# Recognition of a Bacterial Glyoxalase-like Domain by an Antibody Fv

The target was a glyoxalase-like domain-containing protein from bacteria, and the sequence shown may be only one domain of it. The binder was an antibody Fv, with a heavy chain (HC) and a light chain (LC). All structures and binding outcomes described here are computed estimates, which only experiment could confirm. Residues are numbered sequentially along each chain as shown, not by an antibody scheme.

Target: MTQVARRMGAVFVDRCSQSWIVRDPDGNFWILPSAADGWRRRQPYDADKSDHLEPVPAHYRTMLGLPF

Starting design: VH: QVQLVQSGAEVKKPGESVKVSCKASGYISDSAFFHWVRQAPGQGLEWMGWIRPVSGITQYNEKFKGRVTITADKSTSTAYMELSSLRSEDTAVYYCARLLLYLQYWGQGTTVTVSS VL: DIQMTQSPSSLSASVGDRVTITCKASQNVYKYLAWYQQKPGKAPKLLISSASSLQSGVPSRFSGSGSGTDFTLTISSLQPEDFATYFCQQYDEEPMTFGQGTKVEIK

The two are predicted to dock like this:
Amino acid sequence: MTQVARRMGAVFVDRCSQSWIVRDPDGNFWILPSAADGWRRRQPYDADKSDHLEPVPAHYRTMLGLPF
Amino acid sequence: QVQLVQSGAEVKKPGESVKVSCKASGYISDSAFFHWVRQAPGQGLEWMGWIRPVSGITQYNEKFKGRVTITADKSTSTAYMELSSLRSEDTAVYYCARLLLYLQYWGQGTTVTVSS
Amino acid sequence: DIQMTQSPSSLSASVGDRVTITCKASQNVYKYLAWYQQKPGKAPKLLISSASSLQSGVPSRFSGSGSGTDFTLTISSLQPEDFATYFCQQYDEEPMTFGQGTKVEIK
Repeated sequence: MTQVARRMGAVFVDRCSQSWIVRDPDGNFWILPSAADGWRRRQPYDADKSDHLEPVPAHYRTMLGLPF
Repeated sequence: QVQLVQSGAEVKKPGESVKVSCKASGYISDSAFFHWVRQAPGQGLEWMGWIRPVSGITQYNEKFKGRVTITADKSTSTAYMELSSLRSEDTAVYYCARLLLYLQYWGQGTTVTVSS
Repeated sequence: DIQMTQSPSSLSASVGDRVTITCKASQNVYKYLAWYQQKPGKAPKLLISSASSLQSGVPSRFSGSGSGTDFTLTISSLQPEDFATYFCQQYDEEPMTFGQGTKVEIK
């Protein structure tokens, strides 16, 4: 786990799929099917199979409507 | 593919208001929020704010001190930016955009000219 | 607000030249730095995000480097379609801010 991921909270972009990926406070990863209502419609994401998660700054949590 | 189409050019006098529209067409599920950015003639870009249309939540650049209002109509996939108490230094091209990390879409720009 | 200072403000170059543009942030922005290309009458086009991550479809002659406060955009061999204005932009915190731009002109 990188220092950037801890500091910037739990939002990433998967560089290959260009999808929003979220790590919740319990450490589970989720893919958001859209930015509009994605947290409610989230699906499990297998972080062990991803080489290209790019962290984004914490203000993206508000932009995506995350509860954390 | 997503297109952002903005309303046409405006000519205004100081003290008036302008309201620019930005309609998203095509696939819009990742258009959860719109940014507004302006560019004065021969100058750099200046971020004005964003809106998340589903919730109506906004964030604004404090430089505009309550003169800017960003709204959205999710039923028509349209965002609006209204700038009040116009001054000559508000003359600029106004862009709506989705400034996501890997997915960026920009409108064509709306020229607003403020002159007496 | 984070100030972004680009240099040079303009430069003249020939096709085939190596071009380097620098961007300095007034505080640490980590790697949350993007580079844009803008041609007259057009909206900006994203070239690079995360300081060095090339956007899909952008030619490999473009590269970015740096972290913290000092960043560089390099065009290894300038092409005719590269004559444009280039902007850096930090997205570490709001308000997101842009450099004033570097105009790359034909010599």

In the starting model, the binder sat across a surface built from several separate stretches of the target. HC F33 and W50 lay against target M63, a flexible nonpolar side chain on a helix, and W50 also touched target T62. HC R52 reached the target's backbone at A35, A36, M63 and L64 through hydrogen bonds, while HC V54 rested on target A36. From the third heavy-chain loop, L100 packed on target W20, L101 on target V13, and Y102 on target V13, R15 and Q18, with a hydrogen bond from Y102 to target E54.

The light chain covered the neighboring edge. LC Y32 packed on target V56 and P57, and LC Y91 packed on P57 while its backbone hydrogen-bonded to target H59. LC E94 also hydrogen-bonded to H59, and LC S50 to target E54. The site was therefore mixed: a nonpolar and aromatic center with polar groups around it. In each trial below, the parent is the running best design at that moment.

Trial 1. When HC L101Q was introduced into the parent, predicted binding to the target held steady, and the parent was kept. L101 had packed on target V13. In the variant the modelled pose shifted, and Q101 instead packed on target Y60 and hydrogen-bonded to it through its own backbone. HC S29 and D30 gained contacts with target S34 and F33 gained target W20, but W50 lost T62 and R52 lost its hydrogen bonds to the backbone of M63 and L64. These gains and losses may have offset one another.

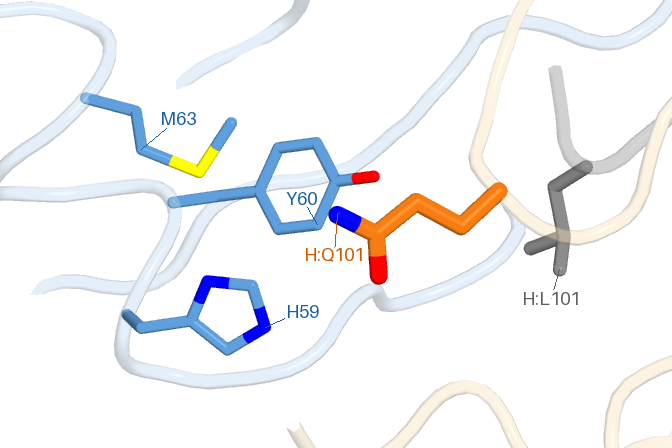
Close-up of HC L101Q with target residues H59, Y60 and M63, the old binder laid onto the new pose; the old side chain is gray, the new one orange and the target's residues blue. These views use one predicted model apiece and draw its polar contacts as dashes; the text follows the consensus of the predictions, so the two can differ.

Trial 2. The variant carrying HC L99Y and LC Y32R was predicted to be a weaker binder than the parent, which stayed in place. L99 had made only slight contact with target Y60, whereas LC Y32 had packed on target V56 and P57. The variant's modelled pose was too uncertain for its new contacts to be read. One plausible factor is the exchange of an aromatic ring for a charged side chain beside nonpolar V56 and P57, but the two mutations were not separated.

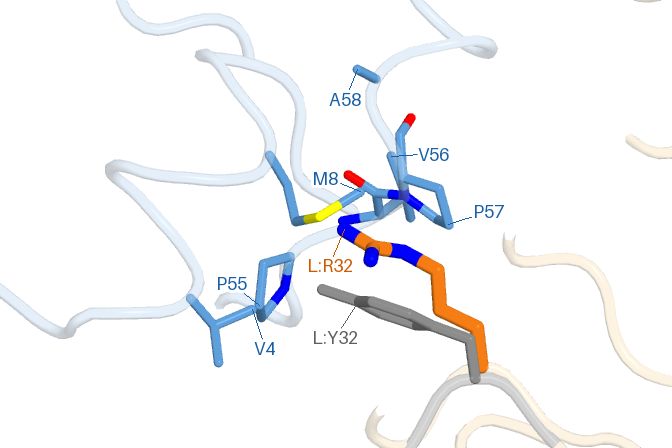
Close-up of LC Y32R with target residues V4, M8, P55, V56, P57 and A58, the variant laid onto the earlier design's pose.

Trial 3. Consider HC I57L. Relative to the parent, the predicted affinity of this binder for the target was raised, and the variant became the new parent. I57 had no lasting contact with the target, while L57 came into light contact with target M63. The pose also shifted: the side chains of HC S29 and S31 now hydrogen-bonded to the backbone of target Q18, and D30 packed on target S34. In exchange, W50 lost T62 and R52 lost its hydrogen bonds to the backbone of M63 and L64. Leucine and methionine are both nonpolar, which suits the new contact, though so small a touch probably does not account for the whole gain.

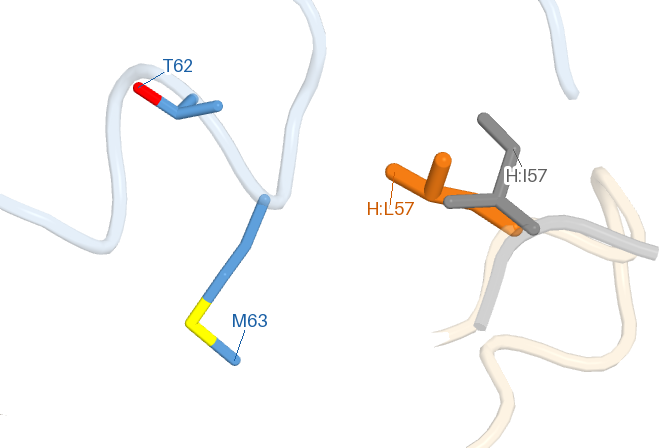
Close-up of HC I57L with target residues T62 and M63, the old binder laid onto the new pose.

Trial 4. With LC D92R and LC E93S, the binder was expected to bind less tightly, so the parent was retained. D92 had hydrogen-bonded to target H59 through its backbone; R92 only grazed P57 and H59. Position 93 touched H59 lightly both before and after. On the heavy chain, Y102 gained packing on target E54 but lost V13 and a hydrogen bond to the backbone of R15, and S31 lost its hydrogen bond to the backbone of Q18. The loss of negative charge near H59 may have contributed, but the pair leaves the source of the decline open.

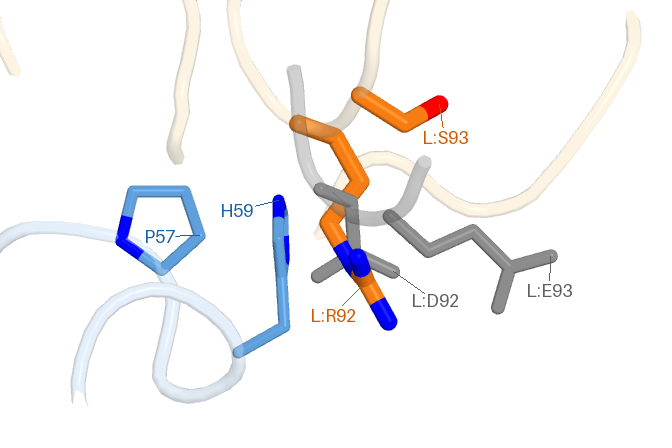
Close-up of LC D92R and LC E93S with target residues P57 and H59.

Trial 5. The variant with HC S29G and HC F33G was predicted to bind the target less tightly than the parent, and it was not carried forward. F33 had packed on target W20, M63 and L64; G33 had no lasting contact. S29 had hydrogen-bonded to the backbone of Q18, and G29 merely brushed S17 and Q18. The pose shifted, giving W50 contact with Y60 and R52 contact with M63, while V54, S55 and L100 each lost a contact. Glycine has no side chain to replace the phenylalanine ring, a likely cost at this nonpolar patch, though the loss at position 29 may also have mattered.

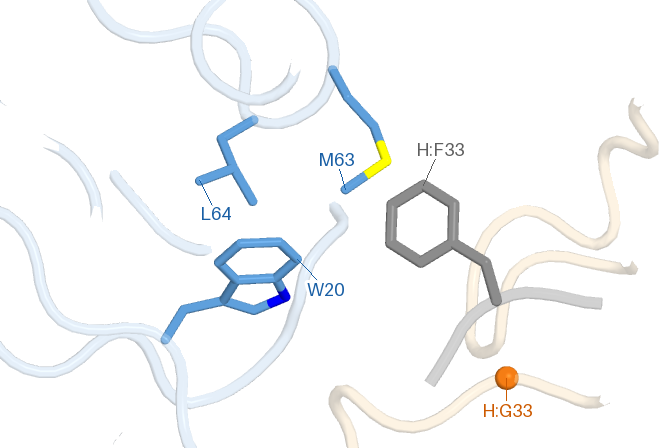
Close-up of HC F33G with target residues W20, M63 and L64.

Trial 6. Relative to the parent, HC W50F together with HC V54W greatly weakened the predicted association with the target, and the parent stood. W50 had packed on target M63 and V54 on target A35. No reliable arrangement was modelled for the variant, so its replacement contacts are unknown. A tryptophan at position 54 may have been too bulky for a spot lined by small alanines, but the change at position 50 could equally have contributed.

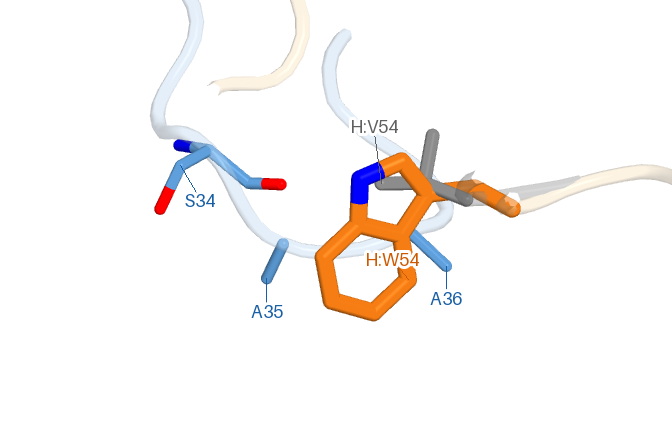
Close-up of HC V54W with target residues S34, A35 and A36.

Trial 7. When HC S31D and HC L100N were introduced into the parent, predicted binding held steady, and the parent did not change. S31 had hydrogen-bonded to the backbone of Q18 through its side chain and to W20 through its own backbone. D31 lost the first of these but kept the second, and added a backbone hydrogen bond to S34. L100 had packed on V13, Q18 and W20; N100 kept W20, hydrogen-bonded to the backbone of Q18, and formed a backbone hydrogen bond to Y60. New polar contacts may have compensated for the lost nonpolar packing.

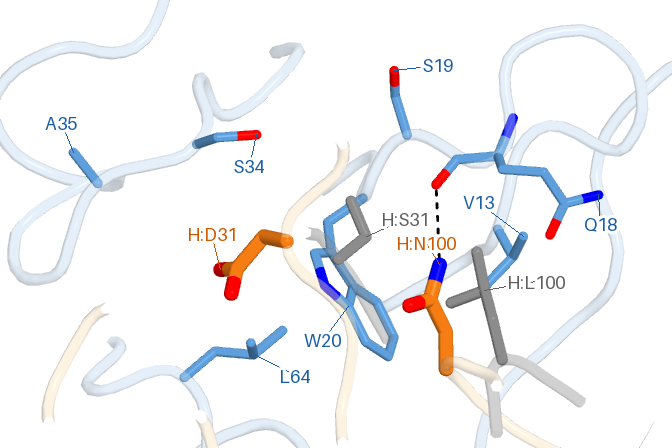
Close-up of HC S31D and HC L100N with target residues V13, Q18, S19, W20, S34, A35 and L64.

Trial 8. The variant combining HC R52N, HC L100N and LC D92F was predicted to be a far weaker binder than the parent, which was kept. R52 had lightly touched target A35, A36, M63 and L64, L100 had packed on V13, Q18 and W20, and LC D92 had hydrogen-bonded to H59 through its backbone. The variant's pose could not be modelled with confidence. L100N had accompanied an unchanged prediction in Trial 7, so it is not an obvious sole cause, but the contacts do not show which mutation did the damage.

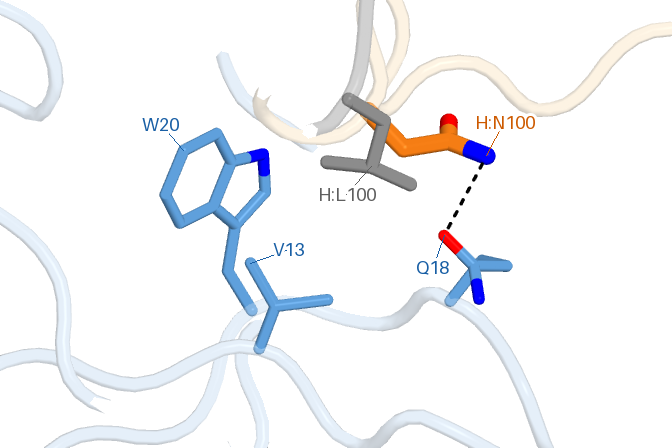
Close-up of HC L100N with target residues V13, Q18 and W20.

Trial 9. Consider HC S31N, HC L101P and HC L103E. Relative to the parent, the predicted affinity for the target was raised, and this triple variant became the new parent. N31 preserved the contacts of S31 with Q18 and W20 and added a hydrogen bond to target S34. P101 still packed on V13 and V56 but gave up E54. E103 hydrogen-bonded to target Q18, which L103 had barely met. S29 lost its hydrogen bond to the backbone of Q18, and L100 lost V13. Polar side chains facing polar Q18 and S34 offer a reasonable explanation, but no single mutation can be credited.

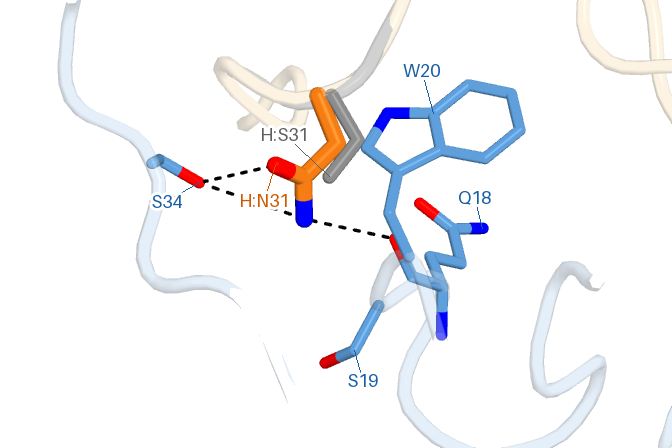
Close-up of HC S31N with target residues Q18, S19, W20 and S34.

Trial 10. With LC E94D, the binder was expected to bind just as tightly, and the parent was retained. E94 had packed on target H59, while the shorter D94 made only slight contact with it. LC D92 regained a backbone hydrogen bond to H59, and HC F33 lost L64. Since aspartate keeps the negative charge of glutamate, the modest change in chemistry fits the unchanged prediction.

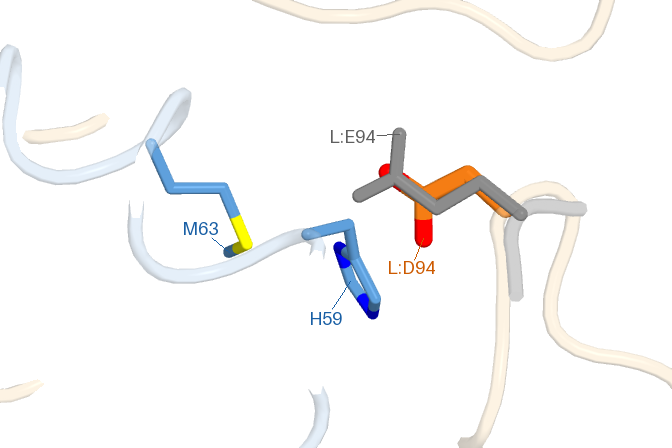
Close-up of LC E94D with target residues H59 and M63.

Trial 11. The variant with HC R52Y and LC E94S was predicted to bind the target more tightly than the parent, and it was carried forward as the new parent. R52 had only grazed its neighbors; Y52 packed on target W20 and L64. S94 hydrogen-bonded to H59 through both its side chain and its backbone, where E94 had packed. HC F33 gained Y60, W50 gained H59, and S29 regained its hydrogen bond to the backbone of Q18. HC S55 lost A36, and LC S50 lost its hydrogen bond to E54. An aromatic ring suits the nonpolar surface near W20 and L64, but the gain belongs to the pair.

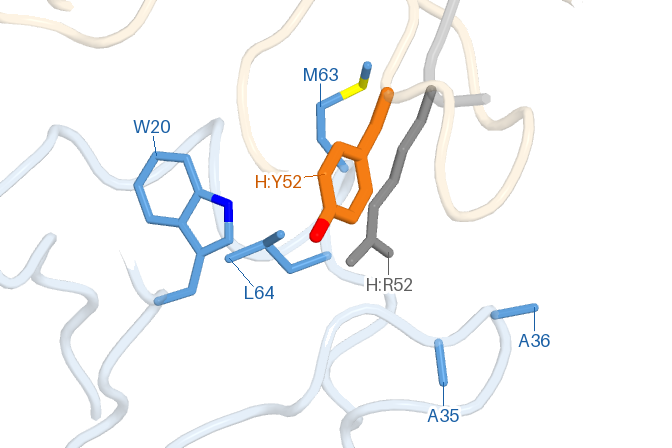
Close-up of HC R52Y with target residues W20, A35, A36, M63 and L64.

Trial 12. Relative to the parent, LC S94E weakened the predicted association with the target, so serine stayed at this position. E94 still hydrogen-bonded to H59 and also packed on it, but the backbone hydrogen bond of S94 was gone. HC Y52 gained a hydrogen bond to W20, whereas S29 lost the backbone of Q18, F33 lost Y60 and W50 lost H59. With Y52 present, the small, uncharged serine was thus favored over glutamate, perhaps because it allowed a closer fit.

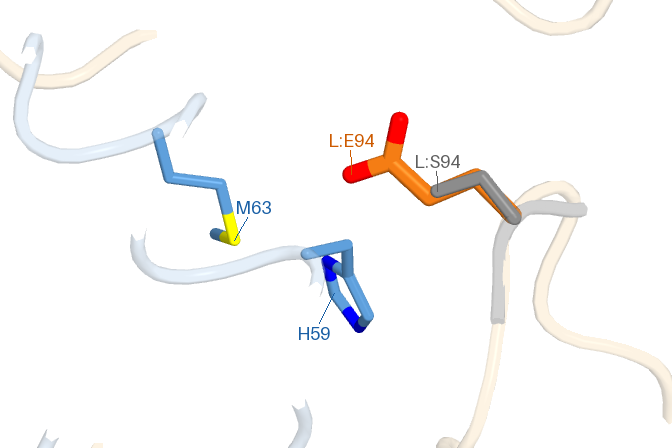
Close-up of LC S94E with target residues H59 and M63.

Trial 13. When HC N31P and LC D92L were introduced into the parent, predicted binding declined sharply, and the parent remained. N31 had hydrogen-bonded to S34 and to the backbone of Q18 through its side chain, and to W20 through its own backbone. P31 kept only packing on Q18 and W20. LC L92 touched P57 and H59 as lightly as D92 had. Proline's nonpolar side chain cannot replace the hydrogen bonds of asparagine, a likely contributor, though the two mutations were tested together.

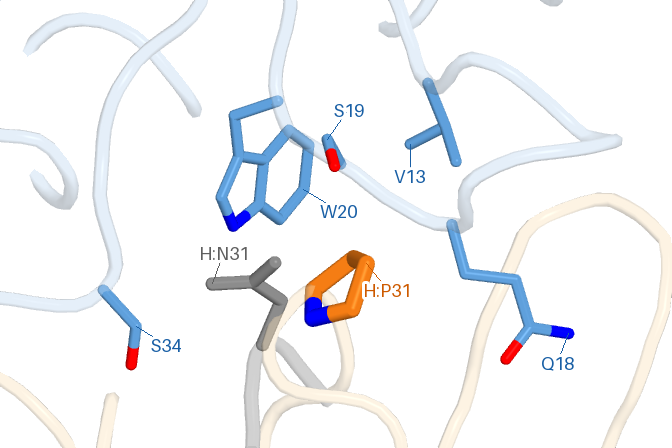
Close-up of HC N31P with target residues V13, Q18, S19, W20 and S34.

Trial 14. The variant with HC N31L, LC Y30R and LC D92L was predicted to be a much weaker binder than the parent, and it was set aside. N31 had the same hydrogen bonds at stake as in Trial 13, LC D92 was in light contact with P57 and H59, and LC Y30 had no lasting contact. The variant's modelled pose was not dependable. Leucine also lacks a polar side chain for Q18 and S34, which may have hurt, but the three mutations cannot be disentangled.

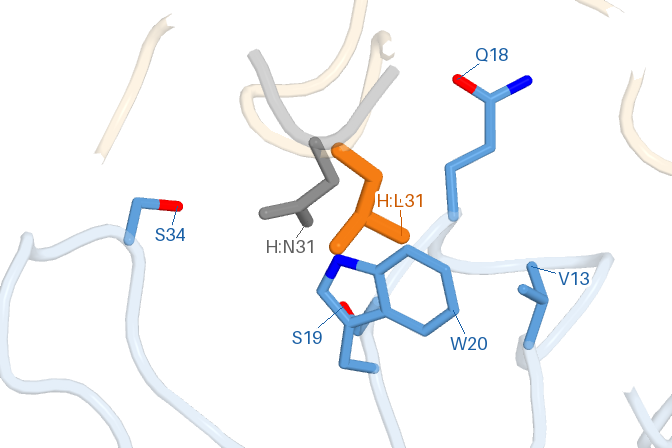
Close-up of HC N31L with target residues V13, Q18, S19, W20 and S34.

Trial 15. Consider LC D92L alone. Relative to the parent, the predicted affinity for the target was lowered, and aspartate was kept. L92 formed a backbone hydrogen bond to H59, yet LC S94 lost its own backbone hydrogen bond there, HC Y52 lost W20 and HC Q59 lost M63. The loss of aspartate's charge near H59 may have played a part. This single mutation brought a plain decline, smaller than the one in Trial 13, which suggests that N31P added to the harm there.

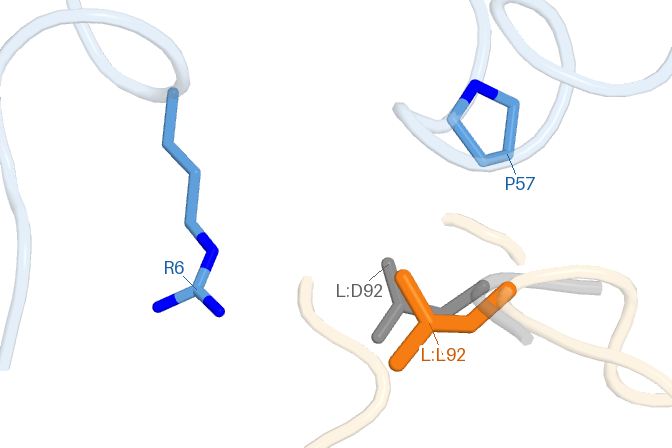
Close-up of LC D92L with target residues R6 and P57.

Trial 16. With HC S55T and HC L99I, the binder was expected to bind more tightly, and the variant became the new parent. S55 had slight contact with A36 and M63; the side chain of T55 hydrogen-bonded to the backbone of M63 and packed on L64. Neither L99 nor I99 had a lasting contact. HC Y52 gained M63, and P101 gained W20. Threonine keeps serine's hydroxyl and adds a methyl group, which fits its mixed contacts, although a contribution from L99I cannot be excluded.

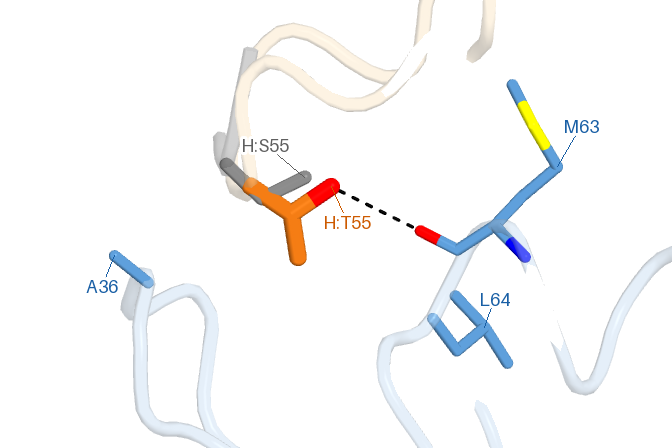
Close-up of HC S55T with target residues A36, M63 and L64.

Trial 17. The variant with HC S29T, HC D30S and LC S94G was predicted to bind the target as well as the parent, which was left unchanged. T29 still packed on Q18 but lost the hydrogen bond to its backbone. S30 gained a hydrogen bond to S34, where D30 had touched only lightly. G94 kept the backbone hydrogen bond to H59 but not the side-chain one. HC Y52 lost M63, and P101 lost W20 and V56. The new polar contact at S34 may have helped to balance these losses.

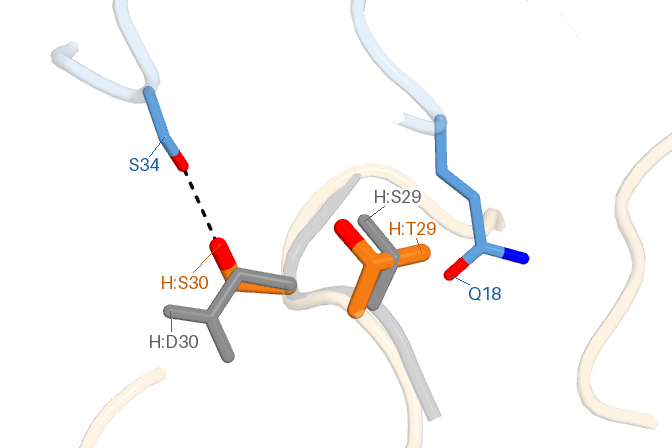
Close-up of HC S29T and HC D30S with target residues Q18 and S34.

The best design overall was the parent established in Trial 16, predicted to bind far better than the starting design. It carried HC S31N, R52Y, S55T, I57L, L99I, L101P and L103E, with LC E94S.

Final design: VH: QVQLVQSGAEVKKPGESVKVSCKASGYISDNAFFHWVRQAPGQGLEWMGWIYPVTGLTQYNEKFKGRVTITADKSTSTAYMELSSLRSEDTAVYYCARILPYEQYWGQGTTVTVSS VL: DIQMTQSPSSLSASVGDRVTITCKASQNVYKYLAWYQQKPGKAPKLLISSASSLQSGVPSRFSGSGSGTDFTLTISSLQPEDFATYFCQQYDESPMTFGQGTKVEIK

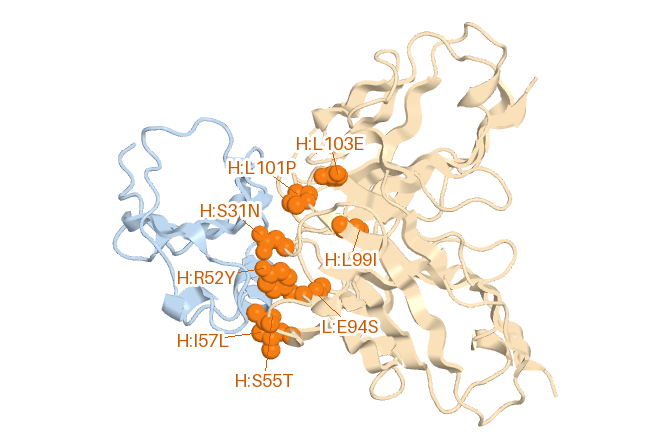
The whole final complex, with the target pale blue, the binder pale orange, and the side chains that differ from the starting design shown as orange spheres.

What this target wants, according to the predictions, is a nonpolar, largely aromatic center framed by well-placed polar groups. HC F33, W50 and Y52 formed that center in the final model, lying against target W20, H59, Y60, M63 and L64. The predictions favor keeping aromatic rings at these positions, although the evidence at each came from combined mutations. HC L57 supported the center from beside M63, and I57L was favored on its own. HC V54 sat near small S34 and A35, where a large side chain is a doubtful choice.

Around the center, the predictions favor asparagine at HC 31, facing Q18, W20 and S34; proline and leucine there accompanied large declines, always alongside other mutations. Threonine at HC 55 and glutamate at HC 103 made suitable polar contacts, also within favorable combinations. HC 101 appeared more permissive: glutamine alone left the prediction unchanged, and proline belonged to a favored trio.

On the light chain, Y32 and Y91 covered V56 and P57, and an aromatic ring is the safer choice at 32. Serine is favored over glutamate at 94 beside H59, at least with Y52 present. Aspartate should stay at 92, since leucine alone lowered predicted binding and every other replacement there appeared in a weakened variant. The main things to avoid are stripping aromatic surface from the center, replacing the polar side chain at HC 31 with a nonpolar one, and judging a mutation by one new hydrogen bond while contacts elsewhere are being lost.